The target is a DapH/DapD/GlmU-related protein from Actinomycetes, and the binder is a minibinder of 63 residues. All structures and all binding outcomes described here are computed; none is measured.

Target sequence: MAERVFINQGCTFLDYVGIRLSRGVMVGPKATFITIGHPVDPQERRRFLTGAPINVAENVWIGAGAMILPGVSIGRDAVVAAGAVVAEDVPARSLVAGPKAAVRREW

Starting design: SRIVVNLDGDELEMDAPFQPFTLIAELGDYEVEIVSTEDEIVVRVDGRVIQIIYRDGEVENFH

Backbone model:
């Protein structure tokens, strides 16, 4: 079967360390991928950038307007609901949703 | 900028903005790399540059 990676319109990337998408990944419109940031400590905030890559495993569907934050790995067959803010790894074969994304279904 | 890379029936399709990023898509036996900056987007397949897209709309295609 032919393998496809599809990223819809209007997505935003702020990245210096890498974003990897495996086969079958579909990304909805206006999703955001961020791999960099600043230290949360106000005394270090302007001294350096932090960075951690994003990895998206096979057959993941990232919904419209989702935000994927630095260092997140998304397990195979997972679904990120539209508008979700994902700051932690997503288990395989699960649906996460919400502005502090949490698992809502598994299969 | 719209990018379509077709490799023996496997495909990457994306609308890539001129923003700093490196995206790697794994497709069959190929690895497609999109490196974007504010001024240009460089498309590589298995390390070989196949296309450069400039912010002004110019496109260079490579063998």

In the starting design, two binder strands do most of the work. The second strand pairs its backbone with the target around Glu3, Val5 and Ile7, and the third does the same around Ile19, Leu21 and Arg23. Between these pairings, binder residues Leu12, Met14, Leu23 and Leu27 lay apolar side chains on the target, mainly on Val5, Ile7, Phe13 and Leu21. Around them sit charges: binder Glu11 and Glu13 form salt bridges with target Arg4, and binder Glu26 and Glu31 with target Arg20. A loop carrying Pro17, Gln19 and Pro20 reaches target Phe13, Asp15 and Tyr16. This design is the first parent.

## Design 1: E11M, E13M

What would you expect the paired swaps E11M and E13M, both on the binder's second strand, to do to the strength of binding, if anything?

Result: Probably weaken it; the prediction is plainly worse, and the parent stays. Glu11 and Glu13 each form a salt bridge with target Arg4. Both methionines keep the strand's backbone hydrogen bonds, and Met13 still touches Phe6, but the salt bridges are gone. Methionine has no charge to offer Arg4, which probably explains the loss, though the two swaps can't be separated.

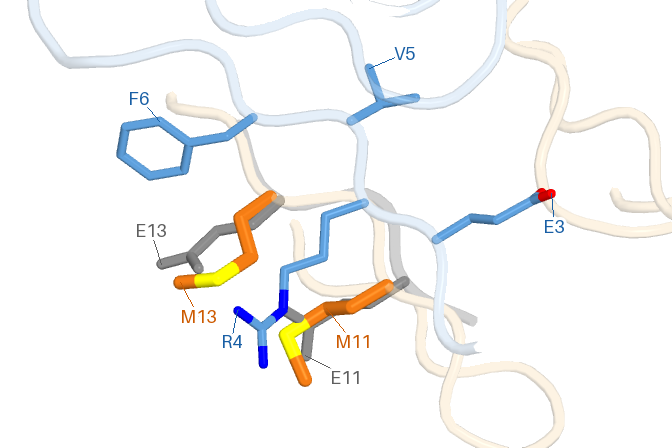
Close-up of E11M and E13M with target residues Glu3, Arg4, Val5 and Phe6; old side chains are gray, new ones orange and the target's residues blue. Throughout, dashed lines are the polar contacts of just the one model drawn; a bond that most other predictions lack is treated as absent in the text.

## Design 2: L12K

Is the L12K variant, a single swap on the second strand, worse at binding the target than the parent?

Result: Yes, it is predicted to be far worse, so the parent stays. Leu12 rests against target Val5. With lysine there, the model no longer settles on a clear placement for the binder. A likely reason is that a charged side chain is a poor partner for apolar valine.

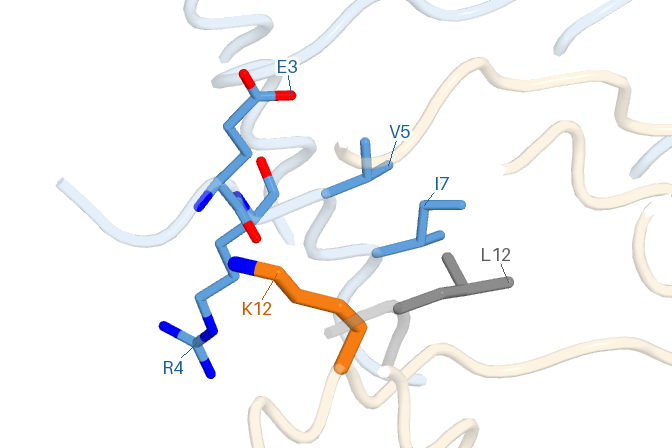
Close-up of L12K, laid onto the parent's pose, with target residues Glu3, Arg4, Val5 and Ile7.

## Design 3: Q19N, P20L, L23K, E26N

Summarise the binding consequence of Q19N and P20L in the loop, together with L23K and E26N on the third strand.

Result: Much reduced binding is predicted, and the parent stays. In the parent, Gln19's side chain hydrogen-bonds to the backbone of target Phe13, Pro20 touches Tyr16, Leu23 covers Ile7, Phe13 and Leu21, and Glu26 pairs with Arg20. The variant has no dependable docked position. Putting lysine's charge among apolar residues is a plausible contributor, but four swaps came together and none can be blamed alone.

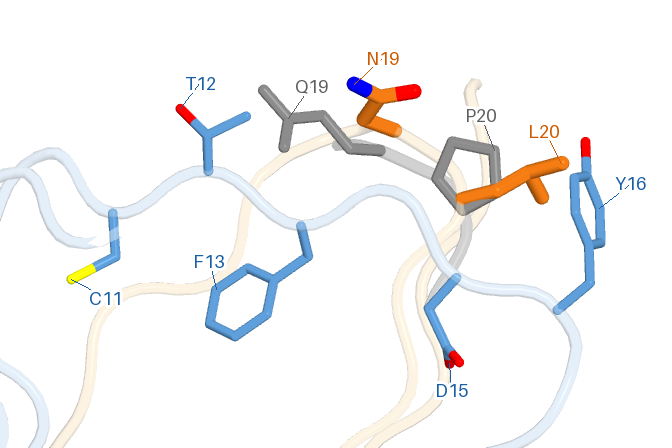
Close-up of Q19N and P20L, laid onto the parent's pose, with target residues Cys11, Thr12, Phe13, Asp15 and Tyr16.

## Design 4: L27E, E31I

Characterise the binding outcome of L27E, on the third strand, with E31I, on the fourth.

Result: Badly impaired binding, by prediction; the parent stays. Leu27 touches target Glu3, Arg4 and Val5, while Glu31 forms a salt bridge with Arg20. Once both are swapped, the computed binding position becomes unreliable. The new glutamate probably sits poorly near Glu3, which has the same charge, but the loss of Glu31 may matter too.

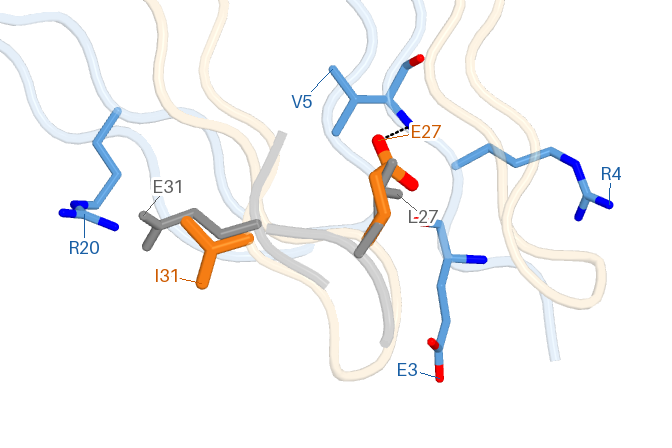
Close-up of L27E and E31I with target residues Glu3, Arg4, Val5 and Arg20.

## Design 5: R2H, P17A, Q19Y, H63N

Would you keep or drop the variant with P17A and Q19Y in the loop, R2H on the first strand and H63N at the far end?

Result: Drop it; predicted binding suffers greatly, and the parent stays. Residues 2 and 63 have no steady contact with the target before or after. Tyr19 keeps the side-chain hydrogen bond to the backbone of target Phe13, but Ala17 loses proline's contact with that same residue. Alanine's smaller size may explain the lost contact. It doesn't clearly account for so large a drop.

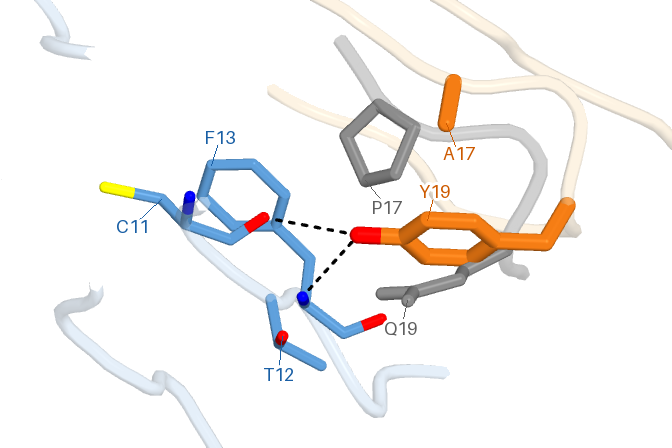
Close-up of P17A and Q19Y with target residues Cys11, Thr12 and Phe13.

## Design 6: L12I, E13M

What would you expect L12I and E13M, neighbours on the second strand, to do to the strength of binding?

Result: Probably weaken it; the predicted loss is plain, and the parent stays. Ile12 still rests on target Val5, as leucine does. Met13 keeps its backbone bonds to Val5 and Ile7 and its contact with Phe6, but not Glu13's salt bridge with Arg4. That missing charge pair is a reasonable suspect, although L12I has not been tested alone.

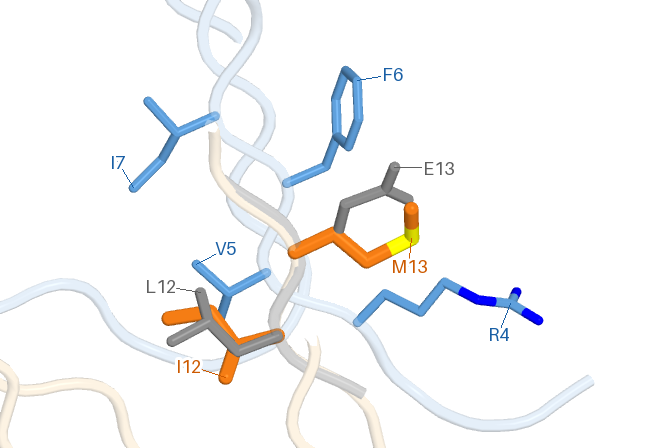
Close-up of L12I and E13M with target residues Arg4, Val5, Phe6 and Ile7.

## Design 7: I3V, L7V, D8E, Q19L

Is the variant with I3V and L7V on the first strand, D8E just after it and Q19L in the loop worse at binding than the parent?

Result: Yes, it is predicted to be worse, and the parent stays. Residues 3, 7 and 8 have no steady contact with the target in either version. Gln19 does: its side chain hydrogen-bonds to the backbone of Phe13, and Leu19 loses that contact. Leucine's side chain cannot hydrogen-bond, which may be part of the cost. The other three swaps could still act indirectly.

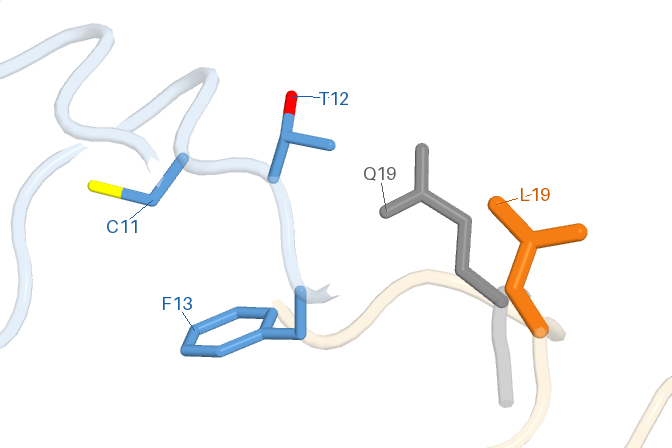
Close-up of Q19L with target residues Cys11, Thr12 and Phe13.

## Design 8: L23S

Summarise the binding consequence of L23S, a single swap on the third strand.

Result: Strongly reduced binding is predicted; the parent stays. Leu23 lies against target Ile7, Phe13 and Leu21. With serine, the model cannot place the binder with confidence. Serine is small and polar, so it probably leaves this apolar patch poorly covered.

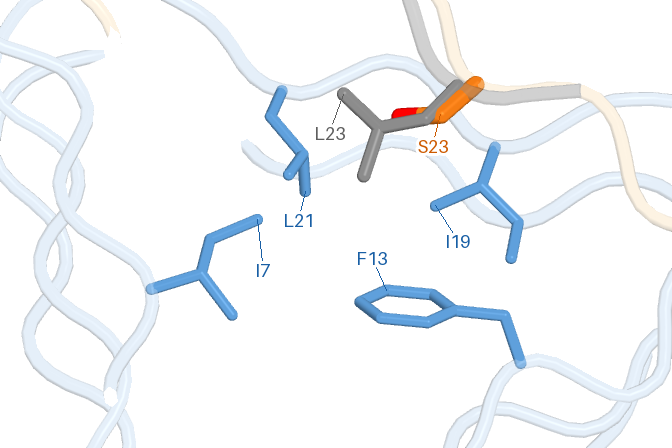
Close-up of L23S with target residues Ile7, Phe13, Ile19 and Leu21.

## Design 9: D10A

Characterise the binding outcome of D10A, a single swap on the second strand.

Result: Improved binding, by prediction, so D10A is carried forward in a new parent. Asp10's side chain hydrogen-bonds to the backbone of target Glu3, but it also brings a negative charge close to that residue's own. Ala10 still touches Glu3 without either feature. Relief from the like charges probably outweighs the lost hydrogen bond. Elsewhere, Glu26 gains a salt bridge with Arg23.

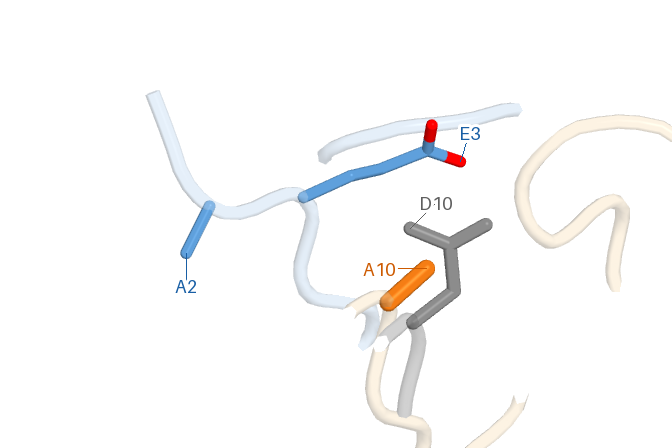
Close-up of D10A with target residues Ala2 and Glu3.

## Design 10: E13W, L27E

Would you keep or drop the variant with E13W on the second strand and L27E on the third?

Result: Drop it; predicted binding suffers greatly, and the D10A parent stays. Glu13 has its salt bridge with target Arg4 and a contact with Phe6; Leu27 makes only light contact with Glu3 and Val5 in this parent. The variant finds no trustworthy pose. Tryptophan cannot replace Glu13's charge, and Glu27 adds one near Glu3, so either swap could be responsible.

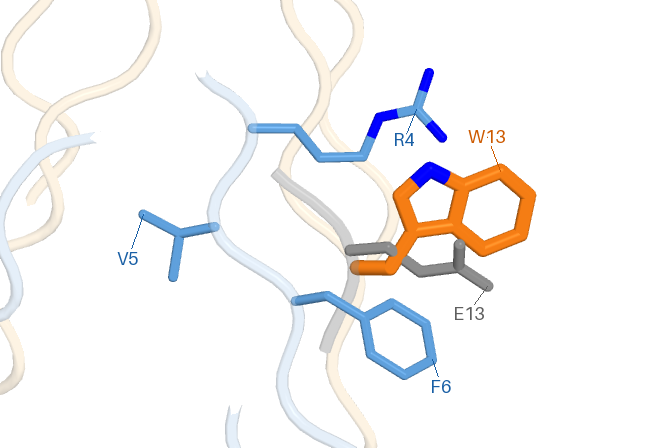
Close-up of E13W with target residues Arg4, Val5 and Phe6.

## Design 11: E13A, E26D

What would you expect E13A, on the second strand, with E26D, on the third, to do to the strength of binding?

Result: Probably weaken it; the prediction is plainly worse, and the parent stays. Ala13 keeps the backbone bonds and the touch on Phe6 but loses the salt bridge with Arg4. Asp26 holds on to Arg20 but drops its salt bridge with Arg23. Aspartate's shorter side chain may limit its reach, and the effects of the two swaps remain mixed.

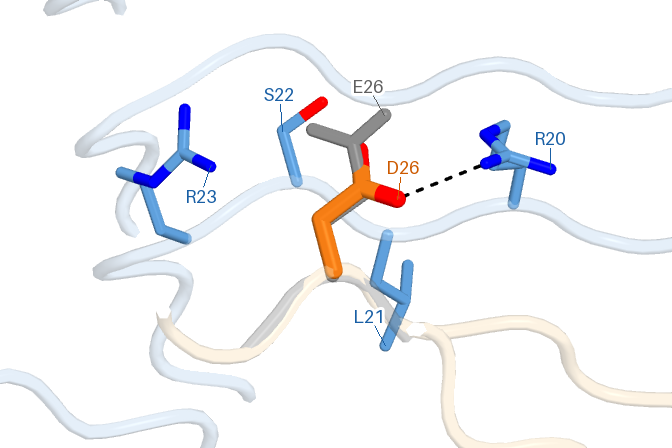
Close-up of E26D with target residues Arg20, Leu21, Ser22 and Arg23.

## Design 12: E11M, P20G, F21M, L23Q

Is the variant with E11M on the second strand, P20G in the loop, and F21M and L23Q on the third strand worse at binding than the parent?

Result: Yes, far worse by prediction, and the parent stays. The parent has Glu11 paired with target Arg4, Pro20 on Tyr16, Phe21 on Phe13 and Asp15, and Leu23 on Phe13 and Leu21. None of these contacts can be read with confidence in the variant. Polar glutamine probably suits Leu23's apolar surroundings badly, but the swaps are not isolated.

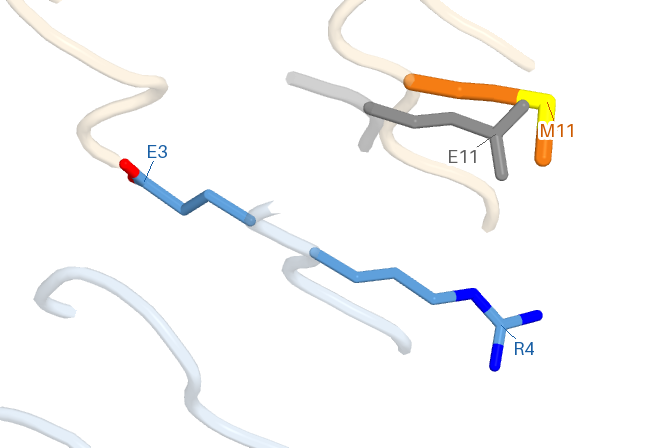
Close-up of E11M, laid onto the parent's pose, with target residues Glu3 and Arg4.

## Design 13: I3V, F21Y, I24T, E26F

Summarise the binding consequence of I3V on the first strand with F21Y, I24T and E26F on the third.

Result: Enhanced binding is predicted, and all four swaps join D10A in the new parent. Residue 3 stays clear of the target. Tyr21 keeps phenylalanine's contacts with Phe13 and Asp15, and Thr24 keeps its backbone bonds but leaves Arg20. Phe26 gives up Glu26's salt bridges with Arg20 and Arg23, yet lies on Arg20. Its aromatic face may suit arginine, though the gain belongs to the group.

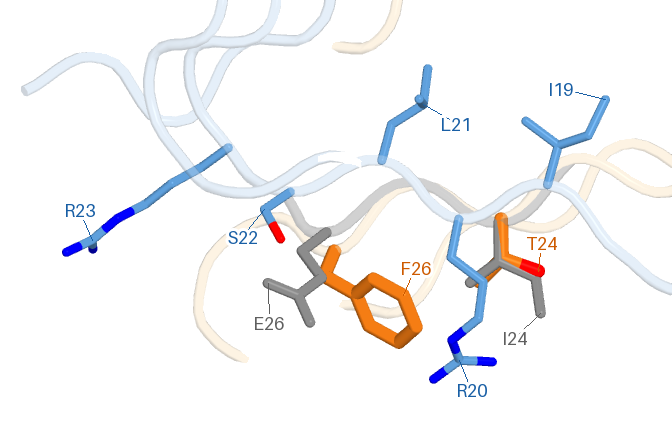
Close-up of I24T and E26F with target residues Ile19, Arg20, Leu21, Ser22 and Arg23.

## Design 14: M14E

Characterise the binding outcome of M14E, a single swap on the second strand.

Result: Severely impaired binding, by prediction; the parent stays. Met14 lies on target Ile7 and Phe13. With glutamate, no stable arrangement emerges from the model. A negative charge facing two apolar side chains is the likely problem.

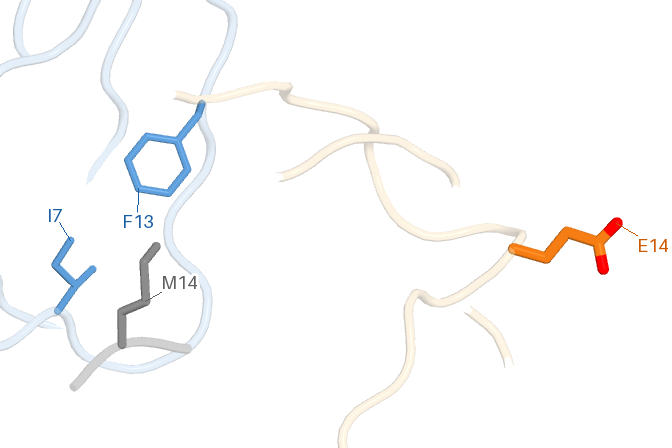
Close-up of M14E, laid onto the parent's pose, with target residues Ile7 and Phe13.

## Design 15: Y21F, L27A

Would you keep or drop the variant with Y21F and L27A, both on the third strand?

Result: Drop it; predicted binding suffers greatly, and the parent stays. Phe21 keeps tyrosine's contacts with Phe13 and Asp15. Leu27 touches Glu3, Arg4, Val5 and Arg23, whereas Ala27 only grazes Glu3. Alanine is probably too small to cover this area. A new salt bridge between binder Asp29 and target Arg23 does not rescue the design.

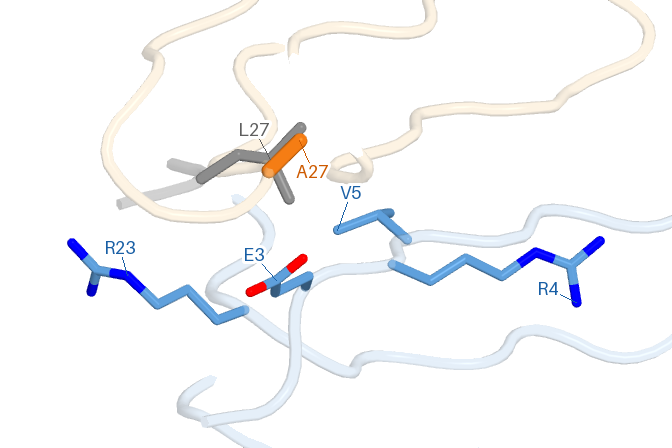
Close-up of L27A with target residues Glu3, Arg4, Val5 and Arg23.

## Design 16: D15S

What would you expect D15S, a single swap at the end of the second strand, to do to the strength of binding?

Result: Probably nothing; the prediction is about level, and the parent keeps Asp15. Ser15 retains the backbone bonding with target Ile7 and the contact with Gln9. It loses the side-chain hydrogen bond to the backbone of Gly10, which therefore seems to add little.

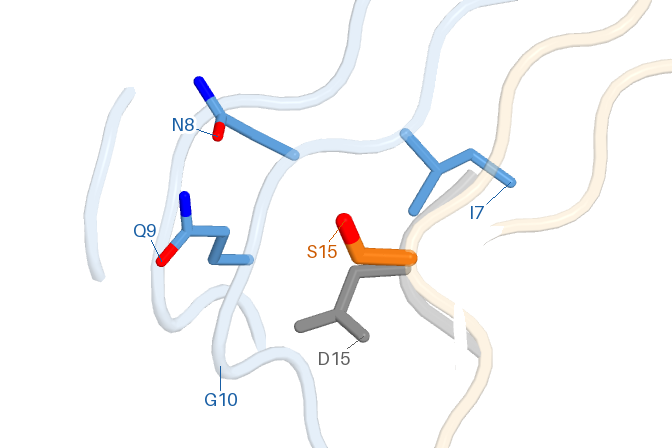
Close-up of D15S with target residues Ile7, Asn8, Gln9 and Gly10.

## Design 17: D8E, T22I

Is the variant with D8E, in a loop, and T22I, on the third strand, worse at binding than the parent?

Result: No, it is predicted to be better, and both swaps are carried forward. Residue 8 has no steady contact with the target. Ile22 makes the same backbone hydrogen bonds as Thr22, to target Asp15 and Ile19. The contacts therefore do not explain the gain, and neither swap can claim it.

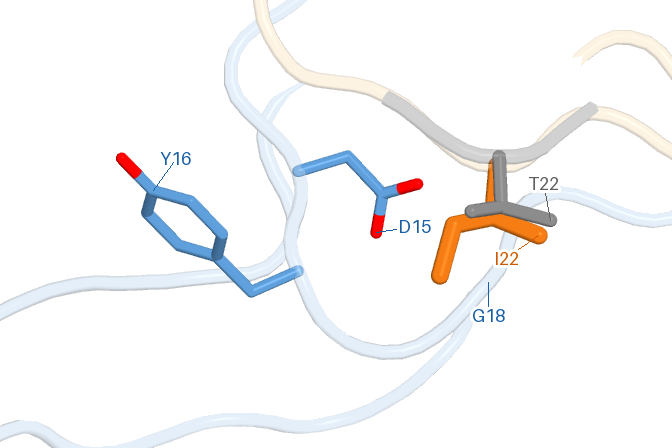
Close-up of T22I with target residues Asp15, Tyr16 and Gly18.

## The overall best

The last parent is the overall best, predicted to bind far better than the starting design. It carries I3V, D8E, D10A, F21Y, T22I, I24T and E26F.

Final design: SRVVVNLEGAELEMDAPFQPYILTAFLGDYEVEIVSTEDEIVVRVDGRVIQIIYRDGEVENFH

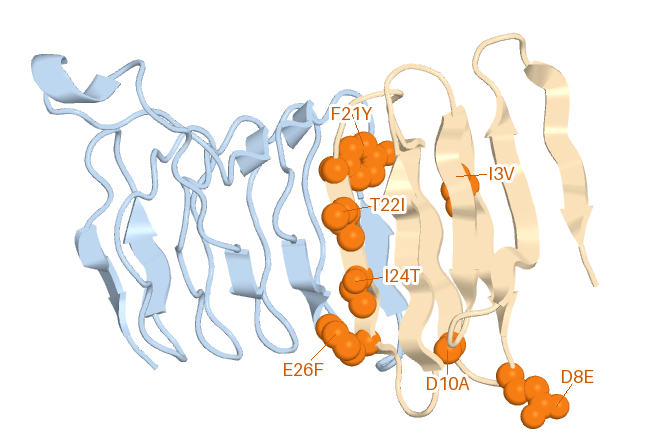
The whole final complex, with the target pale blue, the binder pale orange and the side chains that differ from the start shown as orange spheres.

## What this target wants from a binder

The predictions favor two binder strands that pair their backbones with the target, with apolar side chains between them. Positions 12, 14 and 23 carry this core: lysine, glutamate and serine there, each tested alone, are all heavily penalised. Position 27 seems to need leucine's bulk, since glutamate and alanine both appear in designs that fail badly, though always with another swap.

Near target Arg4, the predictions favor keeping glutamate at 11 and 13. Every replacement tried there ranks lower, but never alone. Near target Glu3, avoid another acid: alanine at 10 is the one improvement isolated to a single swap.

At position 26, phenylalanine on Arg20 belongs to a winning group, while asparagine and aspartate appear in losing ones. Tyr21, Ile22 and Thr24 also arrive in winning groups, so their individual worth is open. In the loop, keeping Pro17 and Gln19 is the cautious choice, as their replacements appear only in weaker designs. Position 15 looks more forgiving, with serine predicted to serve about as well as aspartate.